Client: My target is D-aminoacyl-tRNA deacylase from Yarrowia lipolytica. The site is a helical surface with an adjoining loop.

Target sequence: MRAVIQRAKSGSVTVDSKIVSQISHGLVVLIGVGHEDTAEDVEKVANKIIKTKLWPSVDGAQQWKQSVLDVGGEVLCVSQFTLFAKVKKGQKPDFHNAAKGPQAKELYDQVLAKIQAALPEGRTVKDGVFGAMMDVALVNDGPVTIQYDTKNDK

Starting nanobody: EVQLVESGGGLVQPGGSLTLSCAASGFTISSYIMAWYRQAPGKKRELVAFIMKSGSALYMDSVKGRFTISRDNAKNSVYLQMNSLRAEDTAVYYCAAIEIGSSGPSWGQGTLVTVSS

Structure prediction before any mutation:
Amino acid sequence: MRAVIQRAKSGSVTVDSKIVSQISHGLVVLIGVGHEDTAEDVEKVANKIIKTKLWPSVDGAQQWKQSVLDVGGEVLCVSQFTLFAKVKKGQKPDFHNAAKGPQAKELYDQVLAKIQAALPEGRTVKDGVFGAMMDVALVNDGPVTIQYDTKNDK
Amino acid sequence: EVQLVESGGGLVQPGGSLTLSCAASGFTISSYIMAWYRQAPGKKRELVAFIMKSGSALYMDSVKGRFTISRDNAKNSVYLQMNSLRAEDTAVYYCAAIEIGSSGPSWGQGTLVTVSS
């Protein structure tokens, strides 16, 4: 399972010229489900999103000391099968290793459920529309962008 | 009115078993992720298990292999089978109905489980 974790000052998803979800500050996360992914990969990705320390300490003196939970940030997740793109032949990308629609949605929803479970009461994980063409807007804060692949995590 | 009512809690000895039930009314659970949470005295409410619309389940590590979540959409009910109970499983157990991207979980009132000799 692959994720692109982005520290954001703001984020939103627009479908058919309507904002369907948005966050103030926190993480905008692109999640790609591979055809060999299981519940183990779900847990790894969800934990990486919640626990990775991407903000400075409370006093600002030290970098990489606070998670999204510590700073009271929100989490906006977007399904992104194109994270499995291979471009080694010609100019056309190949998505052979991406999961099919129903499988991808099941595991993607499990990631969101695990993130929701870690959030305090009164906060809800935000989502786009699975399988839709989406305009994803964000102001990257830093910038800070992390790539994570559960199949290359030892 | 949307309601979740937990039942089946009680006093049980270590190593014992209990089955918790959650009856939903005012909505149908078939469209929801259903969950059990628990809250021990002086601790935050924590996830125990999810059951997806598909019937796939996710568990916290400390209950894997001991607890089983199930759903019966026809009876509009969710269950938690708890086996090999330990003192650390003592908590109030809450049923929850979750729709991602909505205003948050709907909660039941809770049922007390006490594991003690």
């Amino acid at each position: 399972m692959r994720a692109v974790i982005q520290r954001a000052k703001s984020g939103s998803v627009t479908v058919d010229s309507k904002i369907v979800s948005q966050i103030s500050h926190g993480l905008v996360v692109l999640i790609g489900v591979g055809h060999e992914d299981t519940a183990e990969d779900v847990e790894k990705v969800a934990n990486k999103i919640i626990k990775t320390k991407l903000w400075p300490s409370v006093d600002g003196a030290q970098q990489w000391k606070q998670s999204v939970l510590d700073v009271g940030g929100e989490v906006l997740c977007v399904s992104q099968f194109t994270l499995f793109a291979k471009v080694k032949k010609g100019q056309k990308p190949d998505f052979h290793n991406a999961a099919k629609g129903p499988q991808a949605k099941e595991l993607y929803d499990q990631v969101l459920a695990k993130i929701q479970a870690a959030l305090p009461e009164g906060r809800t994980v935000k989502d786009g529309v699975f399988g839709a063409m989406m305009d994803v807007a964000l102001v990257n804060d830093g910038p800070v962008t992390i790539q994570y692949d559960t199949k290359n995590d030892k | 009115e949307v309601q979740l009512v937990e039942s089946g809690g009680g006093l049980v000895q270590p190593g014992g078993s209990l089955t918790l039930s959650c009856a939903a009314s005012g909505f149908t659970i078939s469209s929801y992720i259903m969950a059990w949470y628990r809250q021990a005295p002086g601790k935050k409410r924590e996830l125990v298990a999810f059951i997806m619309k598909s019937g796939s389940a996710l568990y916290m590590d400390s209950v894997k292999g001991r607890f089983t979540i199930s759903r019966d959409n026809a009876k509009n009910s969710v269950y938690l089978q708890m086996n090999s109970l330990r003192a650390e499983d003592t908590a109030v157990y809450y049923c929850a109905a979750i729709e991602i991207g909505s205003s948050g979980p709907s909660w039941g009132q809770g049922t007390l489980v006490t594991v003690s000799s």

Consultant: The structures are modeled, so read every effect on binding as a prediction. Numbering is sequential along each chain, and all mutations are in the nanobody.

Client: What does Met52His + Ile100Trp + Gly101Tyr do?

Consultant: Computed binding goes down. Neither the start nor this more aromatic variant has a reliable placement on the target, so contacts cannot explain why.

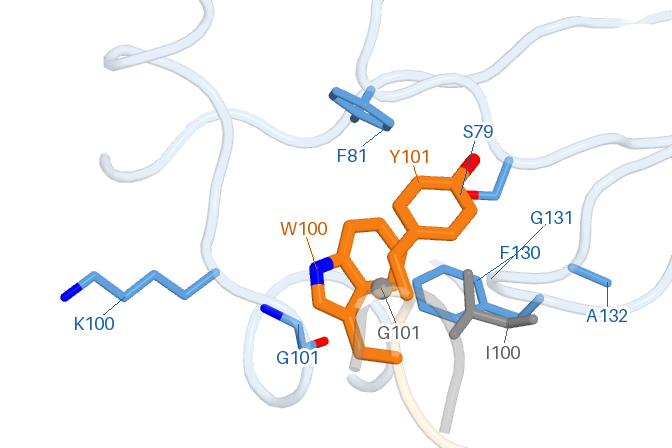
Ile100Trp and Gly101Tyr near target Phe81 and Phe130, with the old binder overlaid on the new pose, old side chains gray, new ones orange and target residues blue. The close-ups each come from a single predicted structure, whose polar contacts are dashed; some don't hold up in repeat predictions, and the text doesn't count them.

Client: And Gly101His alone?

Consultant: It is predicted to be harmful. A ring replaces a flexible CDR3 glycine, and the pose remains uncertain.

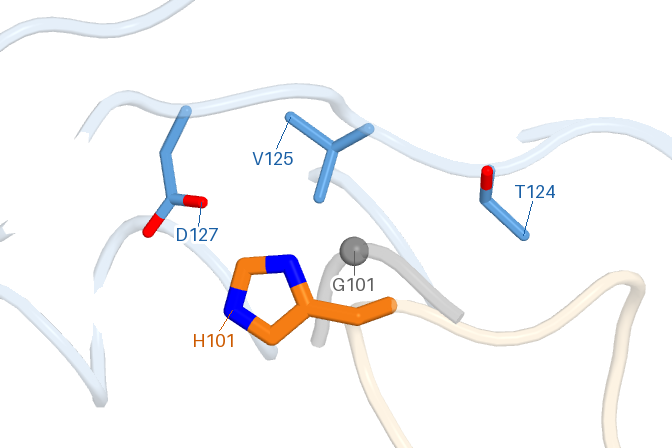
Gly101His beside target Thr124, Val125 and Asp127.

Client: How about Ser56His + Ile100Tyr + Ser103Asp?

Consultant: Computed binding falls. Adding rings to CDR2 and CDR3, plus an acid, yields no trustworthy interface.

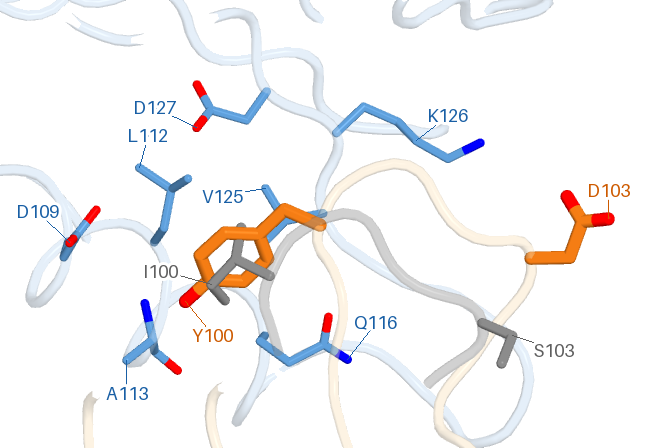
Ile100Tyr and Ser103Asp with target Asp109, Gln116 and Lys126.

Client: Ile33Val + Gly101Arg + Ser102Glu?

Consultant: Computed binding probably goes down. This trims CDR1 and puts opposite charges in CDR3 without settling the placement.

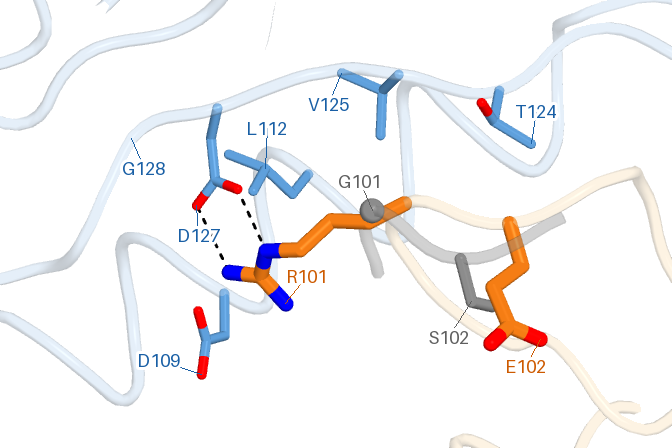
Gly101Arg and Ser102Glu near target Asp109, Thr124 and Asp127.

Client: What about Glu99Asn + Gly101Lys + Ser103Pro?

Consultant: The set is predicted to be harmful. CDR3 becomes more positive, but there are no dependable contacts to interpret.

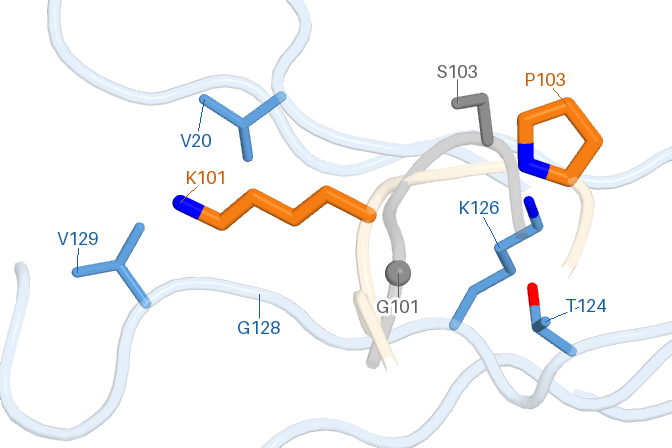
Ser103Pro and Gly101Lys near target Thr124 and Lys126, with the old binder overlaid on the new pose.

Client: Lys53Pro + Ala57Thr + Glu99Gln?

Consultant: This is predicted to be harmless, with no gain. Removing charges from CDR2 and CDR3 leaves the pose unresolved.

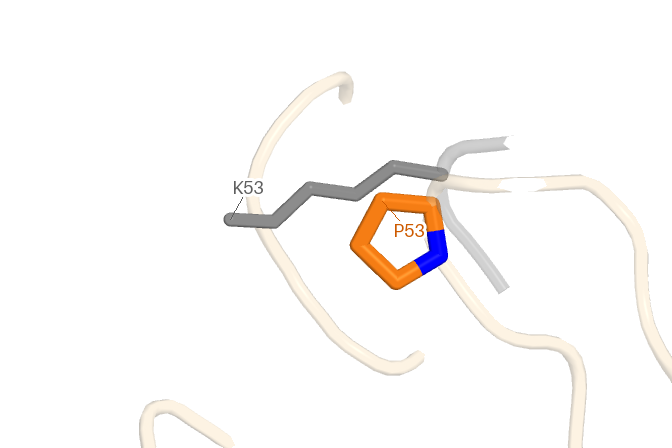
Lys53Pro, with no target residue close enough to draw.

Client: And Ile100Pro?

Consultant: Computed binding drops. Proline restricts the CDR3 backbone, but no clear pose reveals a cause. The start remains the current lead.

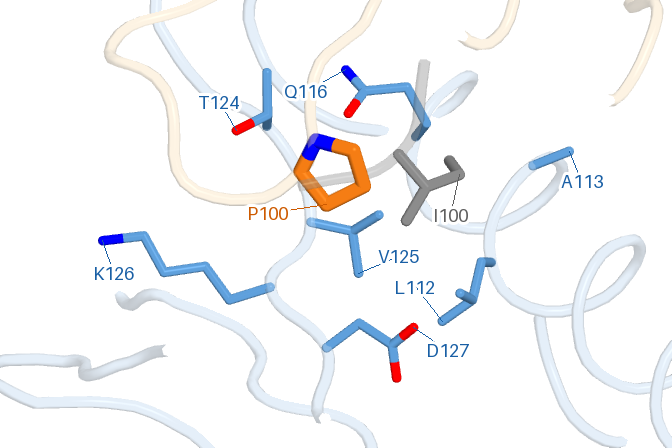
Ile100Pro near target Leu112, Ala113 and Gln116.

Client: What does Gly101His + Ser103Pro + Pro105Arg do?

Consultant: Computed binding goes up, and this becomes the current lead. CDR3 now has a defined position along the target loop. Its His101 packs against target Val125 and hydrogen-bonds to that residue's backbone and to Asp127. Binder Pro103 rests on target Gly122 and Thr124, with a backbone hydrogen bond to Gly122.

Binder Arg105 lies against target Ala117, hydrogen-bonds to the backbone of Gln116 and Leu119, and bonds to Glu121 through its own backbone. Arginine plausibly suits the exposed carbonyls where this helix ends. Still, the credit belongs to the combination, especially as Gly101His alone is predicted to hurt.

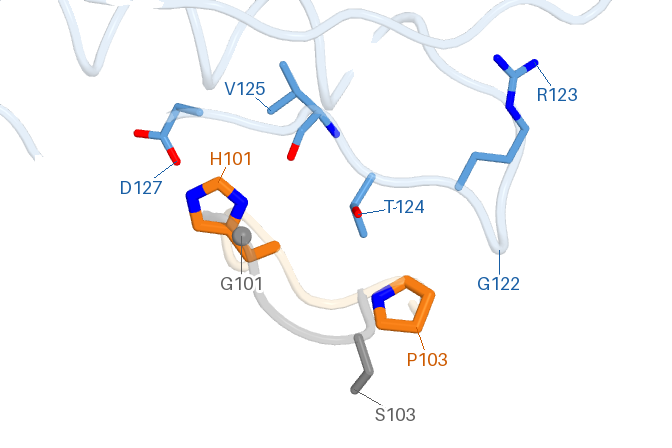
Gly101His and Ser103Pro along target Gly122, Thr124, Val125 and Asp127.

Client: On that lead, Arg105Lys?

Consultant: Computed binding is about level, so arginine stays. Lysine keeps the contacts with target Ala117, Leu119 and Glu121 and loses the Gln116 bond. A new salt bridge to Glu121 may offset this and losses elsewhere.

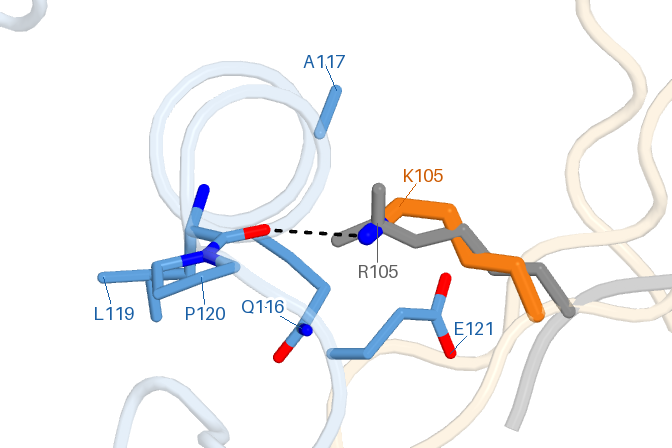
Arg105Lys beside target Gln116, Ala117, Leu119 and Glu121.

Client: Ala57Pro + Glu99Arg + Ser102Val?

Consultant: Together they are predicted to be very helpful, and all join the current lead. Binder Glu99 only grazes target Gln116, whereas Arg99 bonds to it through its backbone, as binder His101 now does too. Position 102 keeps its backbone bond there, and position 57 still just brushes target Ala39. Binder Leu58 shifts from target Gln110 to Lys114, while some other hydrogen bonds disappear.

The new side chains may favor a better loop shape, and replacing an acid may suit this acidic site, but no mutation's share is isolated.

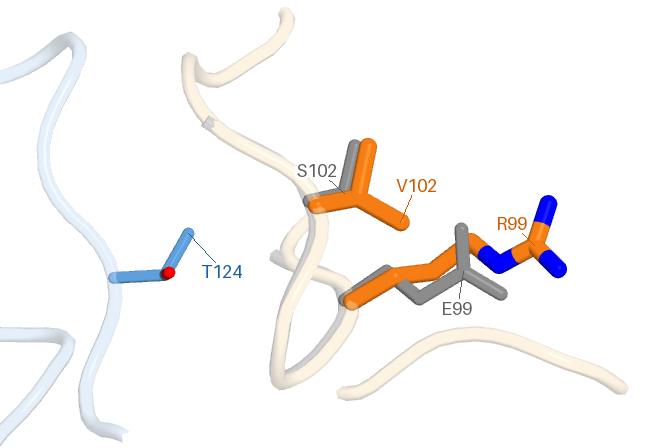
Ser102Val and Glu99Arg with target Thr124.

Client: How does Met52Asp + Ser54Arg + Leu58Val fare?

Consultant: Computed binding goes down sharply. In CDR2, Met52 lies against target Asp109, Gln110 and Ala113. Aspartate gives up that packing, bonds to Gln110 and brings negative charge near target Glu106. Binder Arg54 replaces serine's hydrogen bond to Glu106 with a salt bridge, while Val58 touches target Gln110 instead of Val42 and Lys114. Lost packing and repulsion likely outweigh the gains.

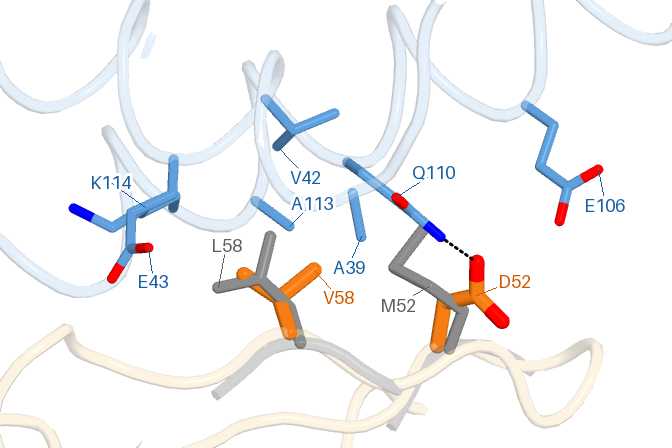
Leu58Val and Met52Asp near target Val42, Glu106, Gln110 and Lys114.

Client: Met52Glu + Pro57Tyr + Gly104Asn?

Consultant: This is predicted to be very harmful. Of methionine's target partners, Glu52 keeps only Gln110, and binder Ser54 and Ser56 lose their bonds to target Glu106. The tyrosine finds no lasting contact, and position 104 still only skims the target loop. An acid at 52 seems ill suited to this acidic helix, though it is not isolated.

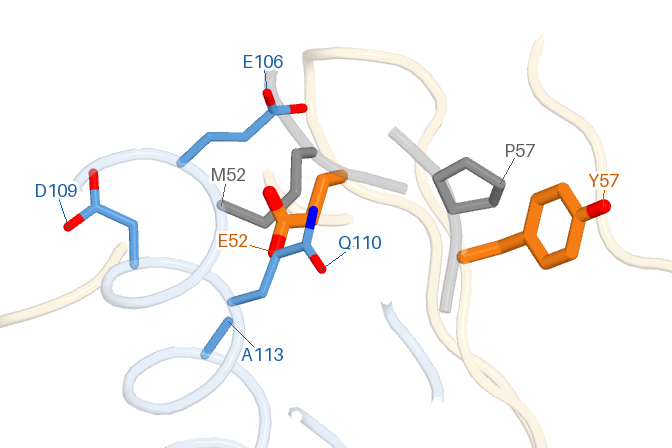
Met52Glu and Pro57Tyr with target Glu106, Asp109, Gln110 and Ala113.

Client: And Met52Phe + His101Ser + Val102Ser?

Consultant: Computed binding plunges, and the pose becomes unreliable. Serine is probably too small to reproduce histidine's packing across target Val125, Lys126 and Asp127, but either other mutation could contribute.

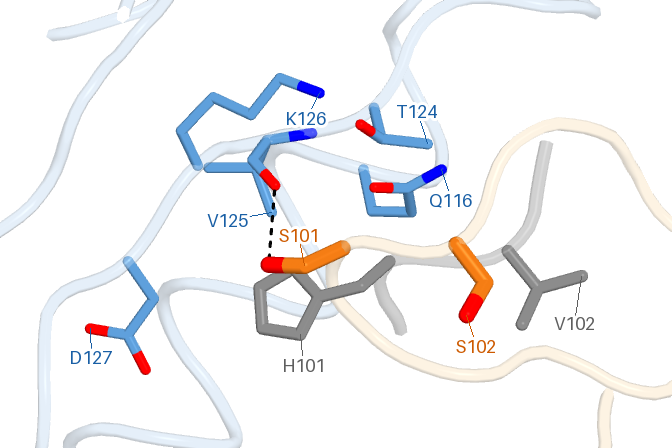
His101Ser and Val102Ser near target Gln116, Val125 and Asp127.

Client: Met52Trp + Gly104Ser + Arg105Trp?

Consultant: These are predicted to be strongly harmful, leaving no dependable placement. Bulky rings may disrupt both methionine's fit on the target helix and arginine's bonds at its end.

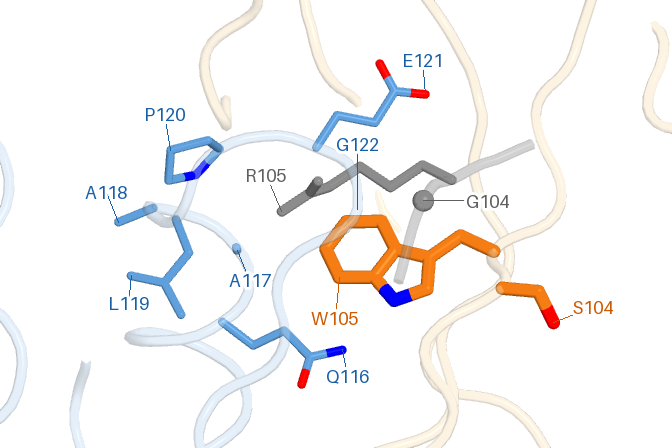
Arg105Trp and Gly104Ser beside target Ala117, Leu119 and Glu121.

Client: What about Ile98Phe?

Consultant: Computed binding goes up greatly, making this the current lead. Like isoleucine, the CDR3 phenylalanine only brushes target Gln116 and Ala117, adding a light touch on Ala113, so its own contacts explain little.

Elsewhere, binder Ile100 gains packing against target Asp109, and the binder's Pro57 backbone bonds to target Gln110. Binder Leu58 leaves target Lys114, and framework bonds to target Glu43 are lost. The ring may work indirectly, by changing how the loops sit.

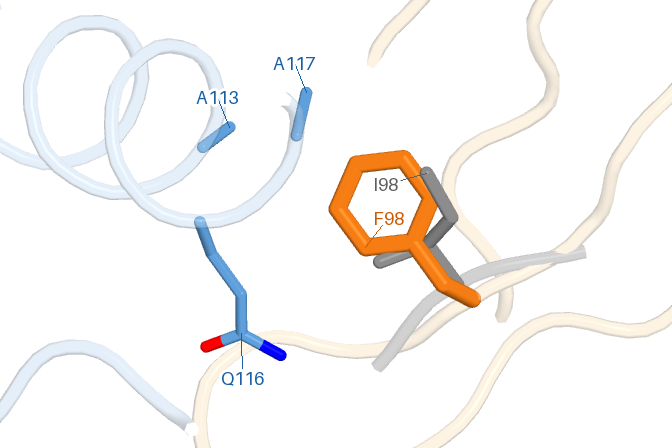
Ile98Phe near target Ala113, Gln116 and Ala117.

Client: Met52Lys + Ser54Tyr + Arg99Ser?

Consultant: Computed binding falls steeply, with no credible pose remaining. Methionine's packing and serine's bond to target Glu106 are plausible casualties, although losing arginine could also matter.

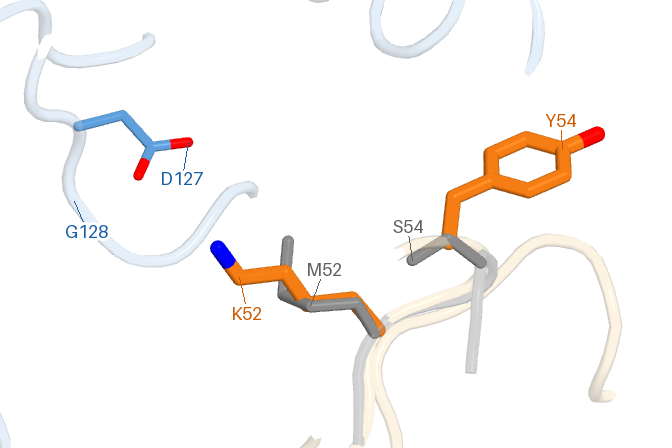
Met52Lys and Ser54Tyr near target Asp127 and Gly128, with the old binder overlaid on the new pose.

Client: Arg105Trp by itself?

Consultant: It is predicted to be harmful. Tryptophan still lies against target Ala117 and Glu121, but the hydrogen bonds to Glu121 and to the backbone of Ala117 and Leu119 vanish. Since lysine is tolerated in an earlier lead, a flexible, positive hydrogen-bond donor seems to be what counts.

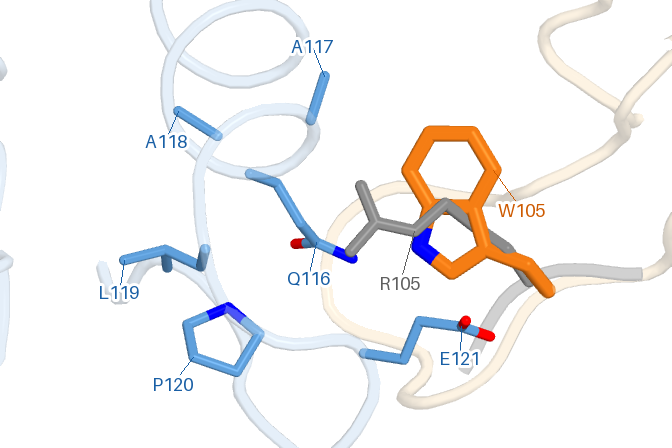
Arg105Trp with target Ala117, Leu119 and Glu121.

Client: And His101Arg?

Consultant: The swap is predicted to be harmless but no better, so histidine stays. Arginine keeps the backbone bond to target Gln116 and trades histidine's loop packing and hydrogen bonds for salt bridges with target Asp109 and Asp127, while approaching the target's positive Lys105. These effects appear to balance.

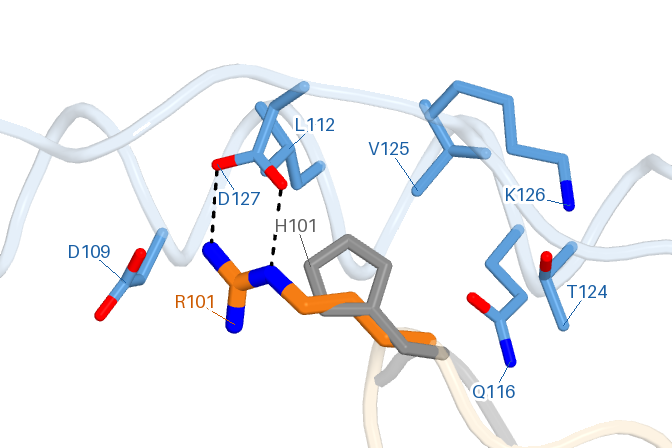
His101Arg among target Asp109, Gln116, Val125 and Asp127.

Client: Which design comes out best overall?

Consultant: The one carrying Ala57Pro + Ile98Phe + Glu99Arg + Gly101His + Ser102Val + Ser103Pro + Pro105Arg. Its computed binding is far above the start's, and its interface is confidently modeled.

Final sequence: EVQLVESGGGLVQPGGSLTLSCAASGFTISSYIMAWYRQAPGKKRELVAFIMKSGSPLYMDSVKGRFTISRDNAKNSVYLQMNSLRAEDTAVYYCAAFRIHVPGRSWGQGTLVTVSS

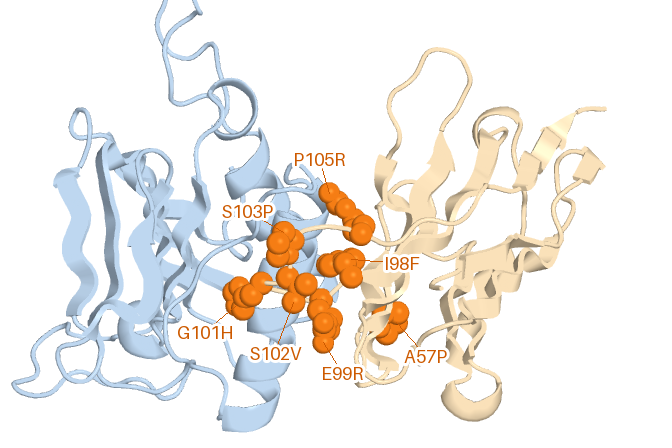
The whole final complex, with the target pale blue, the binder pale orange and side chains that differ from the start as orange spheres.

Client: So what does this target want from a binder?

Consultant: The predictions favor a CDR3 that follows the helix into the loop, with the backbone of binder positions 99, 101 and 102 bonding to target Gln116. In that setting they favor histidine or arginine at 101 facing target Asp127, and arginine or lysine at 105 by the helix end. Binder Ile100 and Pro103 supply packing, and phenylalanine is preferred at 98 despite little direct contact.

In CDR2, they favor keeping flexible, nonpolar Met52 on the helix, small hydroxyl side chains at 54 and 56 for target Glu106, and Leu58 against target Val42. They argue against tryptophan at 105. Charged or aromatic residues at 52 and serine at 101 also look risky, though that evidence comes only from combined mutations.